Minibinder mutations against the Pseudomonas tellurite resistance protein TerB

The starting design was a helical minibinder of 90 residues, modelled against two regions of the tellurite resistance protein TerB from Pseudomonas. Its first three helices gathered around the target's N-terminal helix, which presented Phe3, Leu4, Leu7, Leu11 and Ala15. Its fourth helix touched that helix too and, with parts of the second and third, lay against the target stretch from Asp73 to Lys87. All structures and effects on binding described here were computed, and none was measured.

Target sequence, possibly a single domain of the protein: MGFLSNLGKNLAEQAKRFAPAALSPEKRFARGLITISALMTMADGSAEDSEVEKSSQIIAGHRSIQQHLTPADAHEMYGVIIGELQKAYTNSTSRLLEVNKRIAEIADSVKEPHWRRELIEFAGIMATSNSRGVAGDDERALQKKLSEALV

Starting binder sequence: SDEEIEEFIEYVKSLIEEYKLSGFLGDIYRLIANNVREFLDIVKENGLEDLSDDELMEKFIDLLAEIGKEKYGKKIMKKFLRNLLMRKNQ

Predicted complex (target, then binder):
């Protein structure tokens, strides 16, 4: 039974860990931070492996994420979200729809004003960290949408 | 056995439904369910039954990454699957 039993146990544990319905409010906030990082990494519709790795390291070291998720869980959640964006980003229209959906989900899942302010601040930090020190047009538009949704 | 494989496949499908797994994560669970029988047949046909669970998992990850490479890229698939399937809880 070993291989199948162990695989099944792992899959059940991961499903429970990352399913939206299973997350505590604190983990929804951490997911919000991770989602913002993924959206900024892919702001122009794609991401190079080096950009994904850099953002993953920033997430692993982030204080507010570490309070609620282990570095391994944060890495796995980031990977799930990046994969979901890559699946959805087939053209500019599907990208716009997915971005709007993700922003609405963050706003719906994180209601606390102090966490919403942290999410907005983090979006600003991430918008400039993936560029030459100045946010590009796509990152700036994303930052504006996030700020408007989270006020 | 065939019965164990069928029970596992139904269990994975039940996890998808119970936790409402969609998008990439749901696709990964379906990929696992759809390919585990072929993987285990390959293991048996090549005399690999004595490999450790970790060794078998690495080979399964390689198979799944090859199948998913056109949609997601092989390197990304392999890294994600290792983190998902070979992470050890303390």

Each step made one mutation in the binder and was compared with the incumbent, the best design up to that point.

Step 1 introduced p.Phe60Glu, and predicted binding was unchanged. On the binder's third helix, Phe60 had rested against target Phe3 and Leu7, whereas the glutamate reached only Phe3. Binder Leu25, Leu40 and Lys71 also lost contacts. A charged group is usually a poor partner for such greasy residues, and the contacts did not explain why it was tolerated. The starting design remained the incumbent.

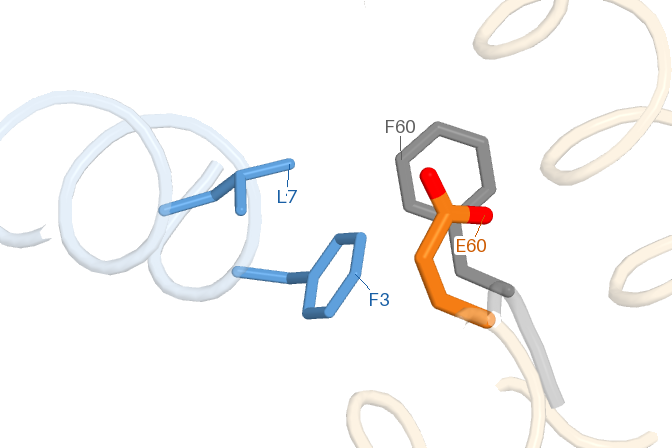
The p.Phe60Glu site with target Phe3 and Leu7, showing, as in all close-ups, the old side chain in gray, the new one in orange and target residues in blue. In every panel, a dashed line is a polar contact in that particular model; some don't hold up in repeat predictions, and the text doesn't count them.

Step 2, p.Asp53His, made no appreciable difference to predicted binding. Asp53, also on the binder's third helix, had formed a hydrogen bond with target Asn6. Histidine gave up that bond and instead lay against Asn6 and Phe3, apparently an even trade. It was not kept.

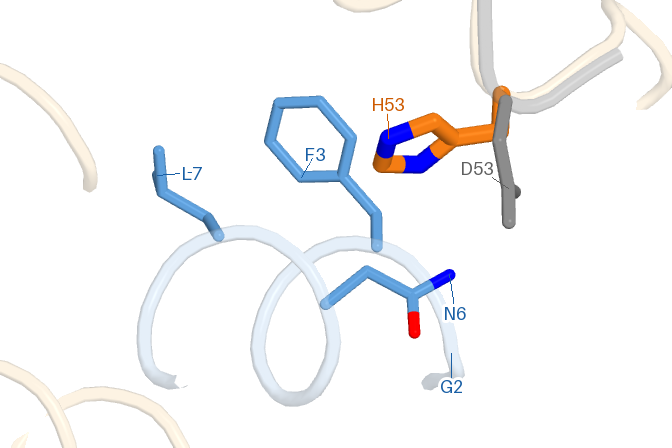
The p.Asp53His site with target Gly2, Phe3, Asn6 and Leu7.

In step 3, p.Asp53Ile likewise left predicted binding unchanged. Isoleucine, whose side chain cannot form hydrogen bonds, packed against target Gly2 and Asn6. Elsewhere, binder Leu85 gained target Leu11 while binder Leu25 lost target Val80. The aspartate stayed, although its hydrogen bond seemed dispensable.

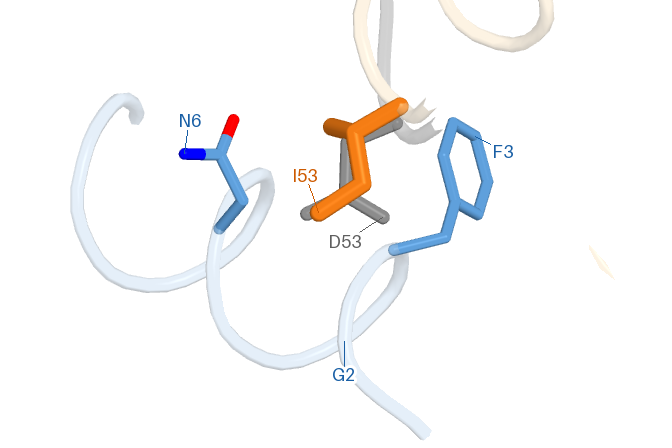
The p.Asp53Ile site with target Gly2, Phe3 and Asn6.

Step 4 tested p.Arg87Ala, with predicted binding again unchanged. Arg87, in the binder's C-terminal tail, had made salt bridges to target Asp73 and Glu76 but also sat near the like charge of target Arg17. Alanine made no lasting contact, and binder Lys71 no longer packed against target Lys87. Attraction and repulsion may have roughly cancelled, or these charge pairs may simply have been worth little. The mutation was dropped.

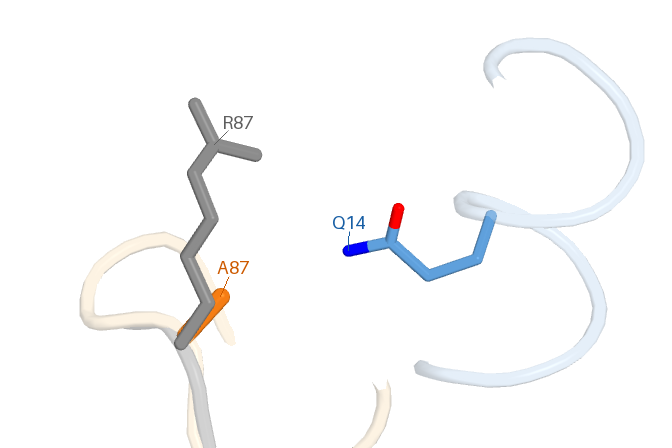
The p.Arg87Ala site with target Gln14, the old binder superposed on the new pose.

With p.Asn83Leu in step 5, predicted binding stayed about level. Both side chains, on the binder's fourth helix, leaned on target Glu76, so the more hydrophobic leucine found no new partner. Binder Phe24 lost its contact with target Val80, and binder Lys71 its packing on target Lys87. Asn83 was retained.

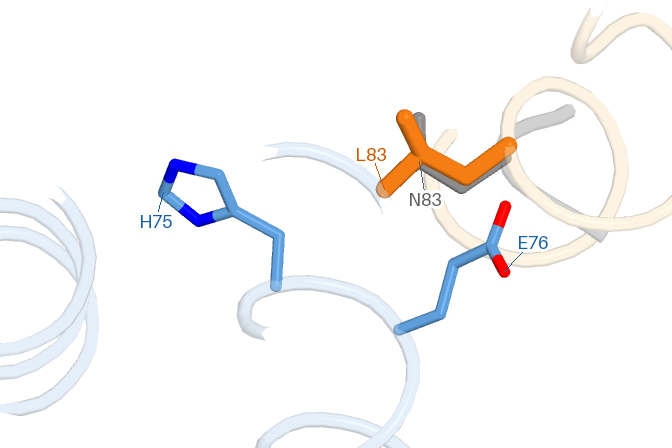
The p.Asn83Leu site with target His75 and Glu76.

Step 6 was p.Leu21Met, and it left predicted binding where it had been. In the loop between the binder's first two helices, methionine touched target Ala15 just as leucine had. One medium-sized nonpolar side chain apparently served as well as the other, and the incumbent stood.

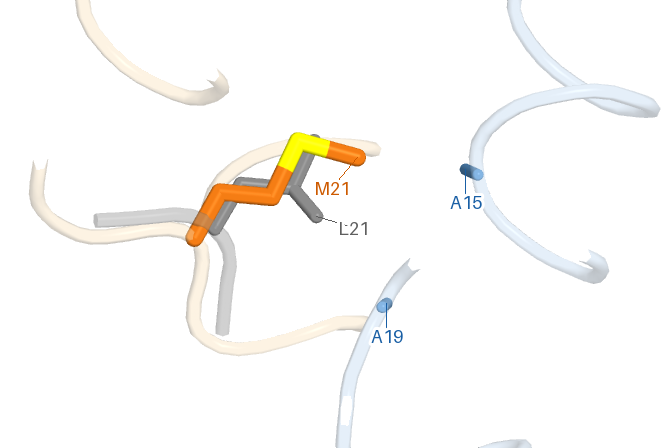
The p.Leu21Met site with target Ala15 and Ala19.

In step 7, p.Tyr29Leu reduced predicted binding. Tyr29, on the binder's second helix, had packed against target Leu11 and Ala15 and hydrogen-bonded to their backbone. Leucine is shorter and has neither the ring nor the hydroxyl, so it probably could not replace this combination of packing and polar anchoring. The variant could not be placed on the target with confidence, which left its contacts unknown and that explanation tentative. It was discarded.

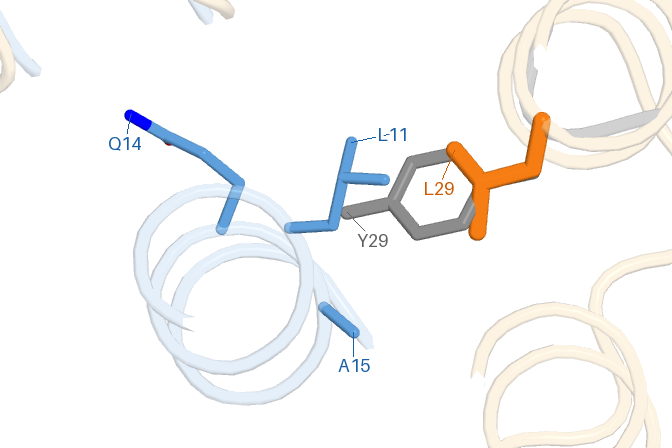
The p.Tyr29Leu site with target Leu11, Gln14 and Ala15, the variant superposed on the earlier design's pose.

In step 8, p.Leu84Phe improved predicted binding. Leu84, near the end of the binder's fourth helix, had packed against target Gln14 and made a backbone hydrogen bond to it. Phenylalanine preserved both interactions and extended to target Phe18. Binder Leu25 now reached Phe18 as well, and binder Tyr72 gained packing and a backbone hydrogen bond with target Gln86. The larger ring plausibly drew Phe18 into a hydrophobic cluster at the interface. This variant became the incumbent.

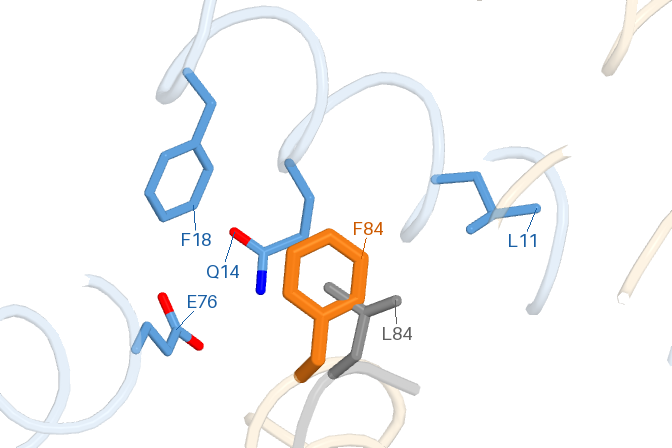
The p.Leu84Phe site with target Leu11, Gln14, Phe18 and Glu76.

Step 9 brought p.Phe80Val, and predicted binding was reduced. One turn earlier on the same binder helix, Phe80 had covered target Gly79 and Val80, while valine held no consistent contact. Binder Tyr72 also let go of target Gln86, and binder Ile76 of target Val52, although binder Leu85 picked up target Leu7. Glycine leaves a shallow hollow on a helix surface, and valine was probably too short to reach into it. Phe80 was kept.

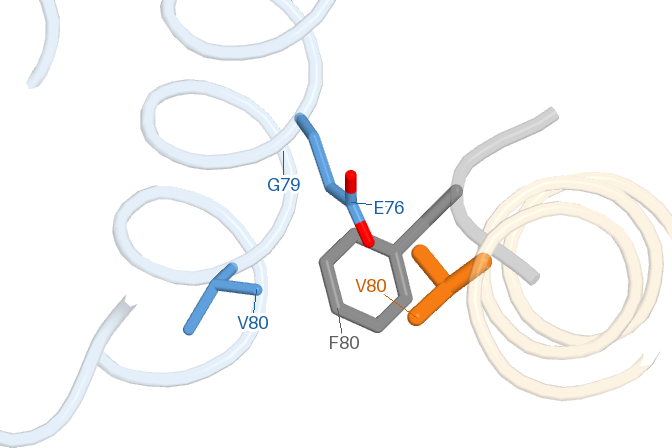
The p.Phe80Val site with target Glu76, Gly79 and Val80.

For p.Met57Ala, in step 10, predicted binding was also reduced. Met57 had extended from the binder's third helix to target Phe3 and Leu7, but alanine only grazed Phe3. Binder Phe8 and Leu85 gained contacts with target Leu11 and Leu7, respectively, while binder Val12 lost Leu11 and binder Tyr72 lost target Gln86. Removing the long nonpolar side chain likely left a gap that these shifts could not make up for. The incumbent was not replaced.

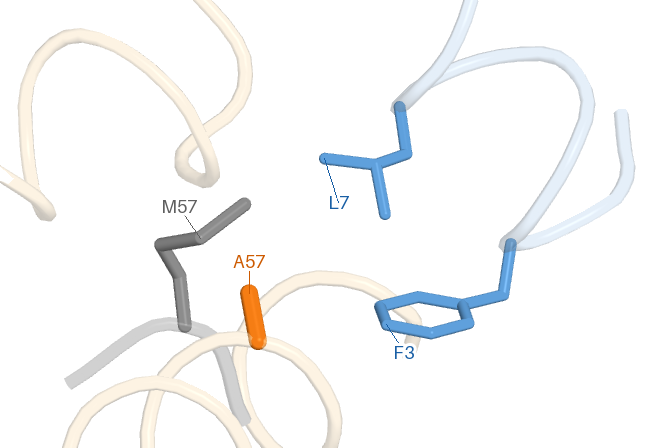
The p.Met57Ala site with target Phe3 and Leu7.

Step 11 tried p.Asp53Lys and found predicted binding unchanged. Lysine touched target Gly2 and lacked the aspartate's hydrogen bond to target Asn6. With acidic, basic, aromatic and aliphatic residues all faring alike, this binder position at the rim of the interface appeared to have little preference. It remained an aspartate.

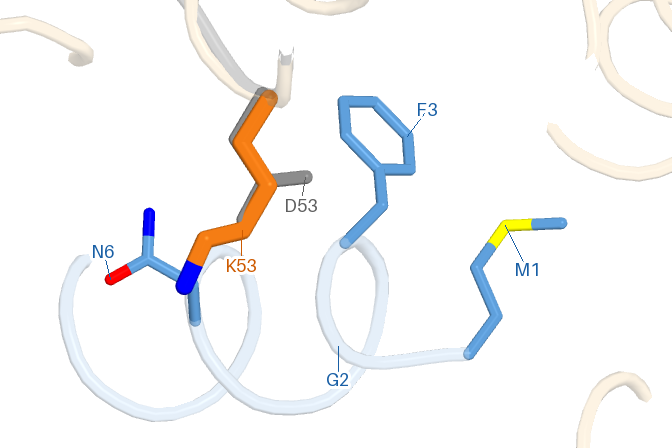
The p.Asp53Lys site with target Met1, Gly2, Phe3 and Asn6.

In step 12, p.Ile76Phe greatly improved predicted binding. From the binder's fourth helix, Ile76 had touched target Val52. Phenylalanine settled instead over target Gly79, Ile82 and Gly83. Those glycines lie a turn apart and leave the helix backbone exposed, a surface that probably suited a flat ring, with Ile82 supplying a hydrophobic edge. The gain came even though binder Lys71 lost its packing on target Lys87 and binder Tyr72 its backbone hydrogen bond to target Gln86. The new incumbent carried p.Ile76Phe + p.Leu84Phe.

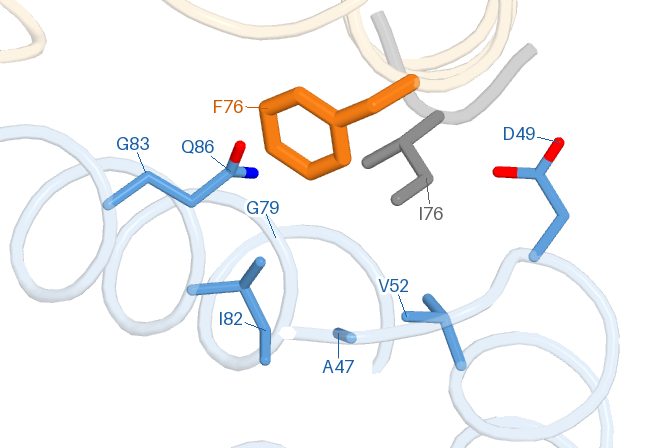
The p.Ile76Phe site with target Ala47, Asp49, Val52, Gly79, Ile82, Gly83 and Gln86.

Step 13, p.Phe24His, greatly reduced predicted binding. At the start of the binder's second helix, Phe24 had packed against target Val80, Gly83 and Glu84, with a backbone hydrogen bond to Glu84. Histidine touched the same residues but lacked that bond. Binder Phe76 also slipped off target Gly83 and met Val52, while binder Asn83 gained packing and a hydrogen bond with target His75. The contact changes looked modest for so large a loss. A smaller, more polar ring may have been costly to bury here, and may have unsettled the neighboring Phe76. The mutation was rejected.

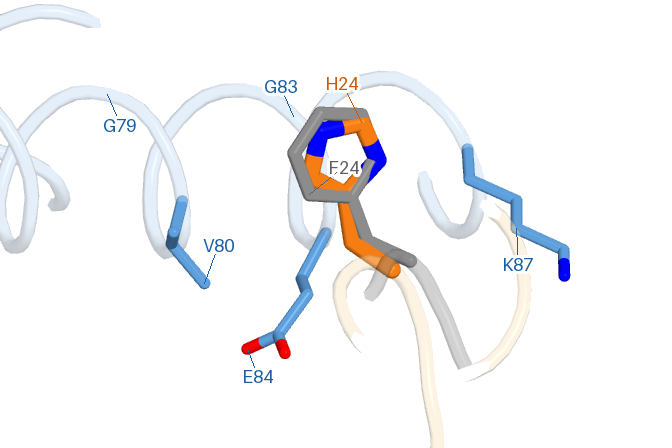
The p.Phe24His site with target Gly79, Val80, Gly83, Glu84 and Lys87.

Step 14 made p.Lys79Trp, and predicted binding was improved. Lys79, on the binder's fourth helix, had formed a salt bridge with target Glu53. Tryptophan gave this up and packed against target Ser56, Tyr78 and Gly79. Its broad ring system probably buried enough surface, beside binder Phe76 and Phe80, to outweigh a charge pair that water could readily compete with. The mutation joined the two already in the incumbent.

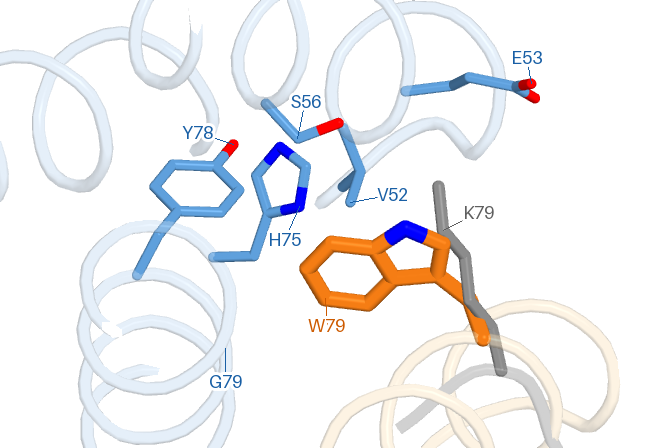
The p.Lys79Trp site with target Val52, Glu53, Ser56, His75, Tyr78 and Gly79.

Under p.Ser22Thr in step 15, predicted binding was essentially unchanged. Ser22, in the loop ahead of the binder's second helix, had only brushed target Glu84, and threonine just as lightly brushed target Lys87. Binder Val12 and Leu21 lost their contacts with target Leu11 and Ala15, respectively, at no evident cost. The site seemed too peripheral for an added methyl group to matter, and serine stayed.

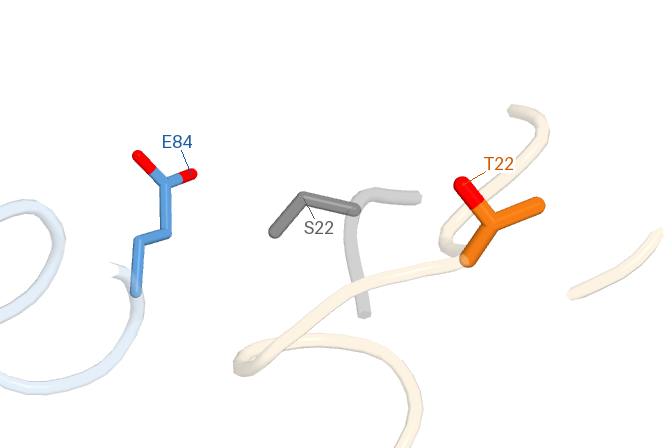
The p.Ser22Thr site with target Glu84.

Step 16, p.Phe8Leu, produced no clear shift in predicted binding. Phe8, on the binder's first helix, had spanned target Leu4, Leu7 and Gly8, whereas leucine reached only Leu4. Binder Ile32 moved into contact with target Leu7 and binder Leu85 with target Leu11, which may have compensated for the smaller side chain. The mutation was not carried forward.

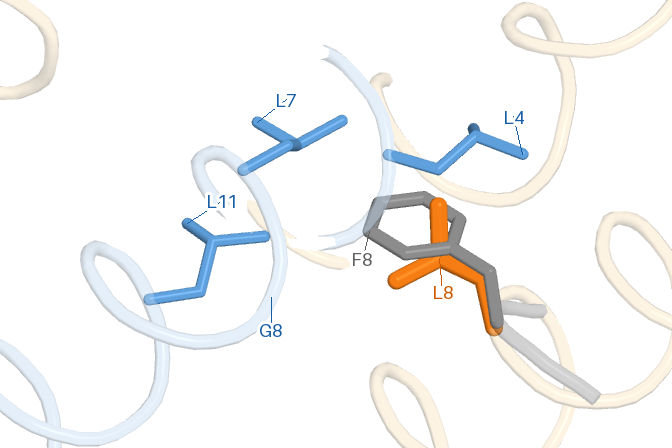
The p.Phe8Leu site with target Leu4, Leu7, Gly8 and Leu11.

In step 17, p.Phe39Tyr left predicted binding unchanged. Either ring, on the binder's second helix, rested against target Phe3, and the added hydroxyl made no hydrogen bond to the target. Binder Trp79 lost its contact with target Ser56. The shared aromatic packing likely accounted for the similar result, and Phe39 was retained.

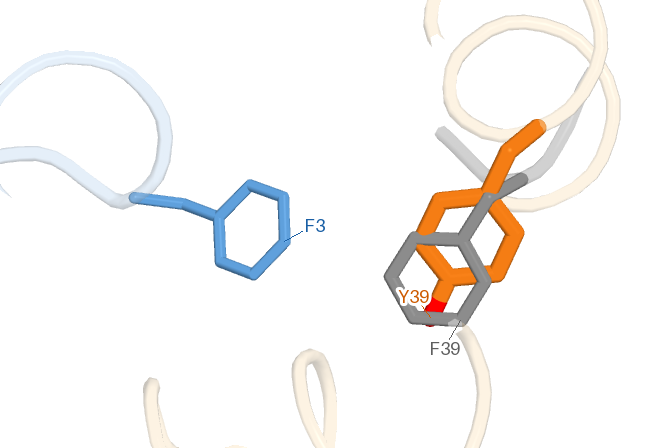
The p.Phe39Tyr site with target Phe3.

The best design overall was the incumbent from step 14, p.Ile76Phe + p.Lys79Trp + p.Leu84Phe. Its predicted binding was greatly improved over the starting design, and its interface was modelled with confidence.

Final binder sequence: SDEEIEEFIEYVKSLIEEYKLSGFLGDIYRLIANNVREFLDIVKENGLEDLSDDELMEKFIDLLAEIGKEKYGKKFMKWFLRNFLMRKNQ

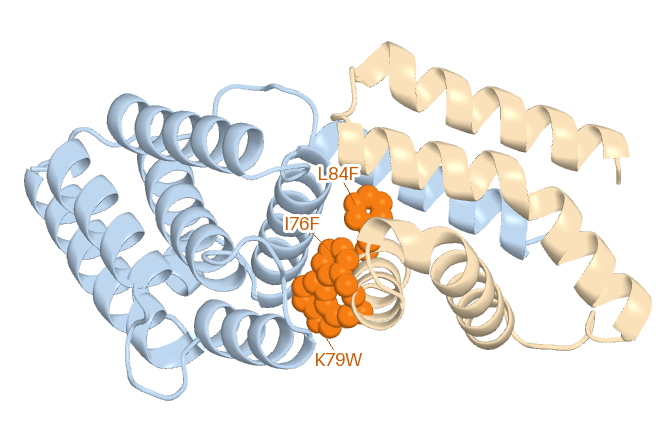
The whole final complex, with the target in pale blue, the binder in pale orange and the side chains that differ from the start as orange spheres.

Taken together, the predictions favored large aromatic side chains over the target helix face around Gly79, Val80, Ile82 and Gly83. That meant phenylalanine at binder positions 24, 76 and 80, and tryptophan at 79, reaching toward target Tyr78. On the target's N-terminal helix, they favored binder Phe84 against Gln14 and Phe18, binder Tyr29 with its ring and hydroxyl at Leu11 and Ala15, and a long nonpolar residue such as binder Met57 against Phe3 and Leu7.

The changes to avoid, by these predictions, were smaller side chains at binder positions 29, 57 and 80 and, above all, histidine in place of Phe24. Binder positions 8, 21, 22, 39, 53, 60, 83 and 87 tolerated the substitutions tried but gained nothing from them. The salt bridges tested, at binder positions 79 and 87, could be given up without a loss in predicted binding, and the gains all came with aromatic rings that reached new target surface.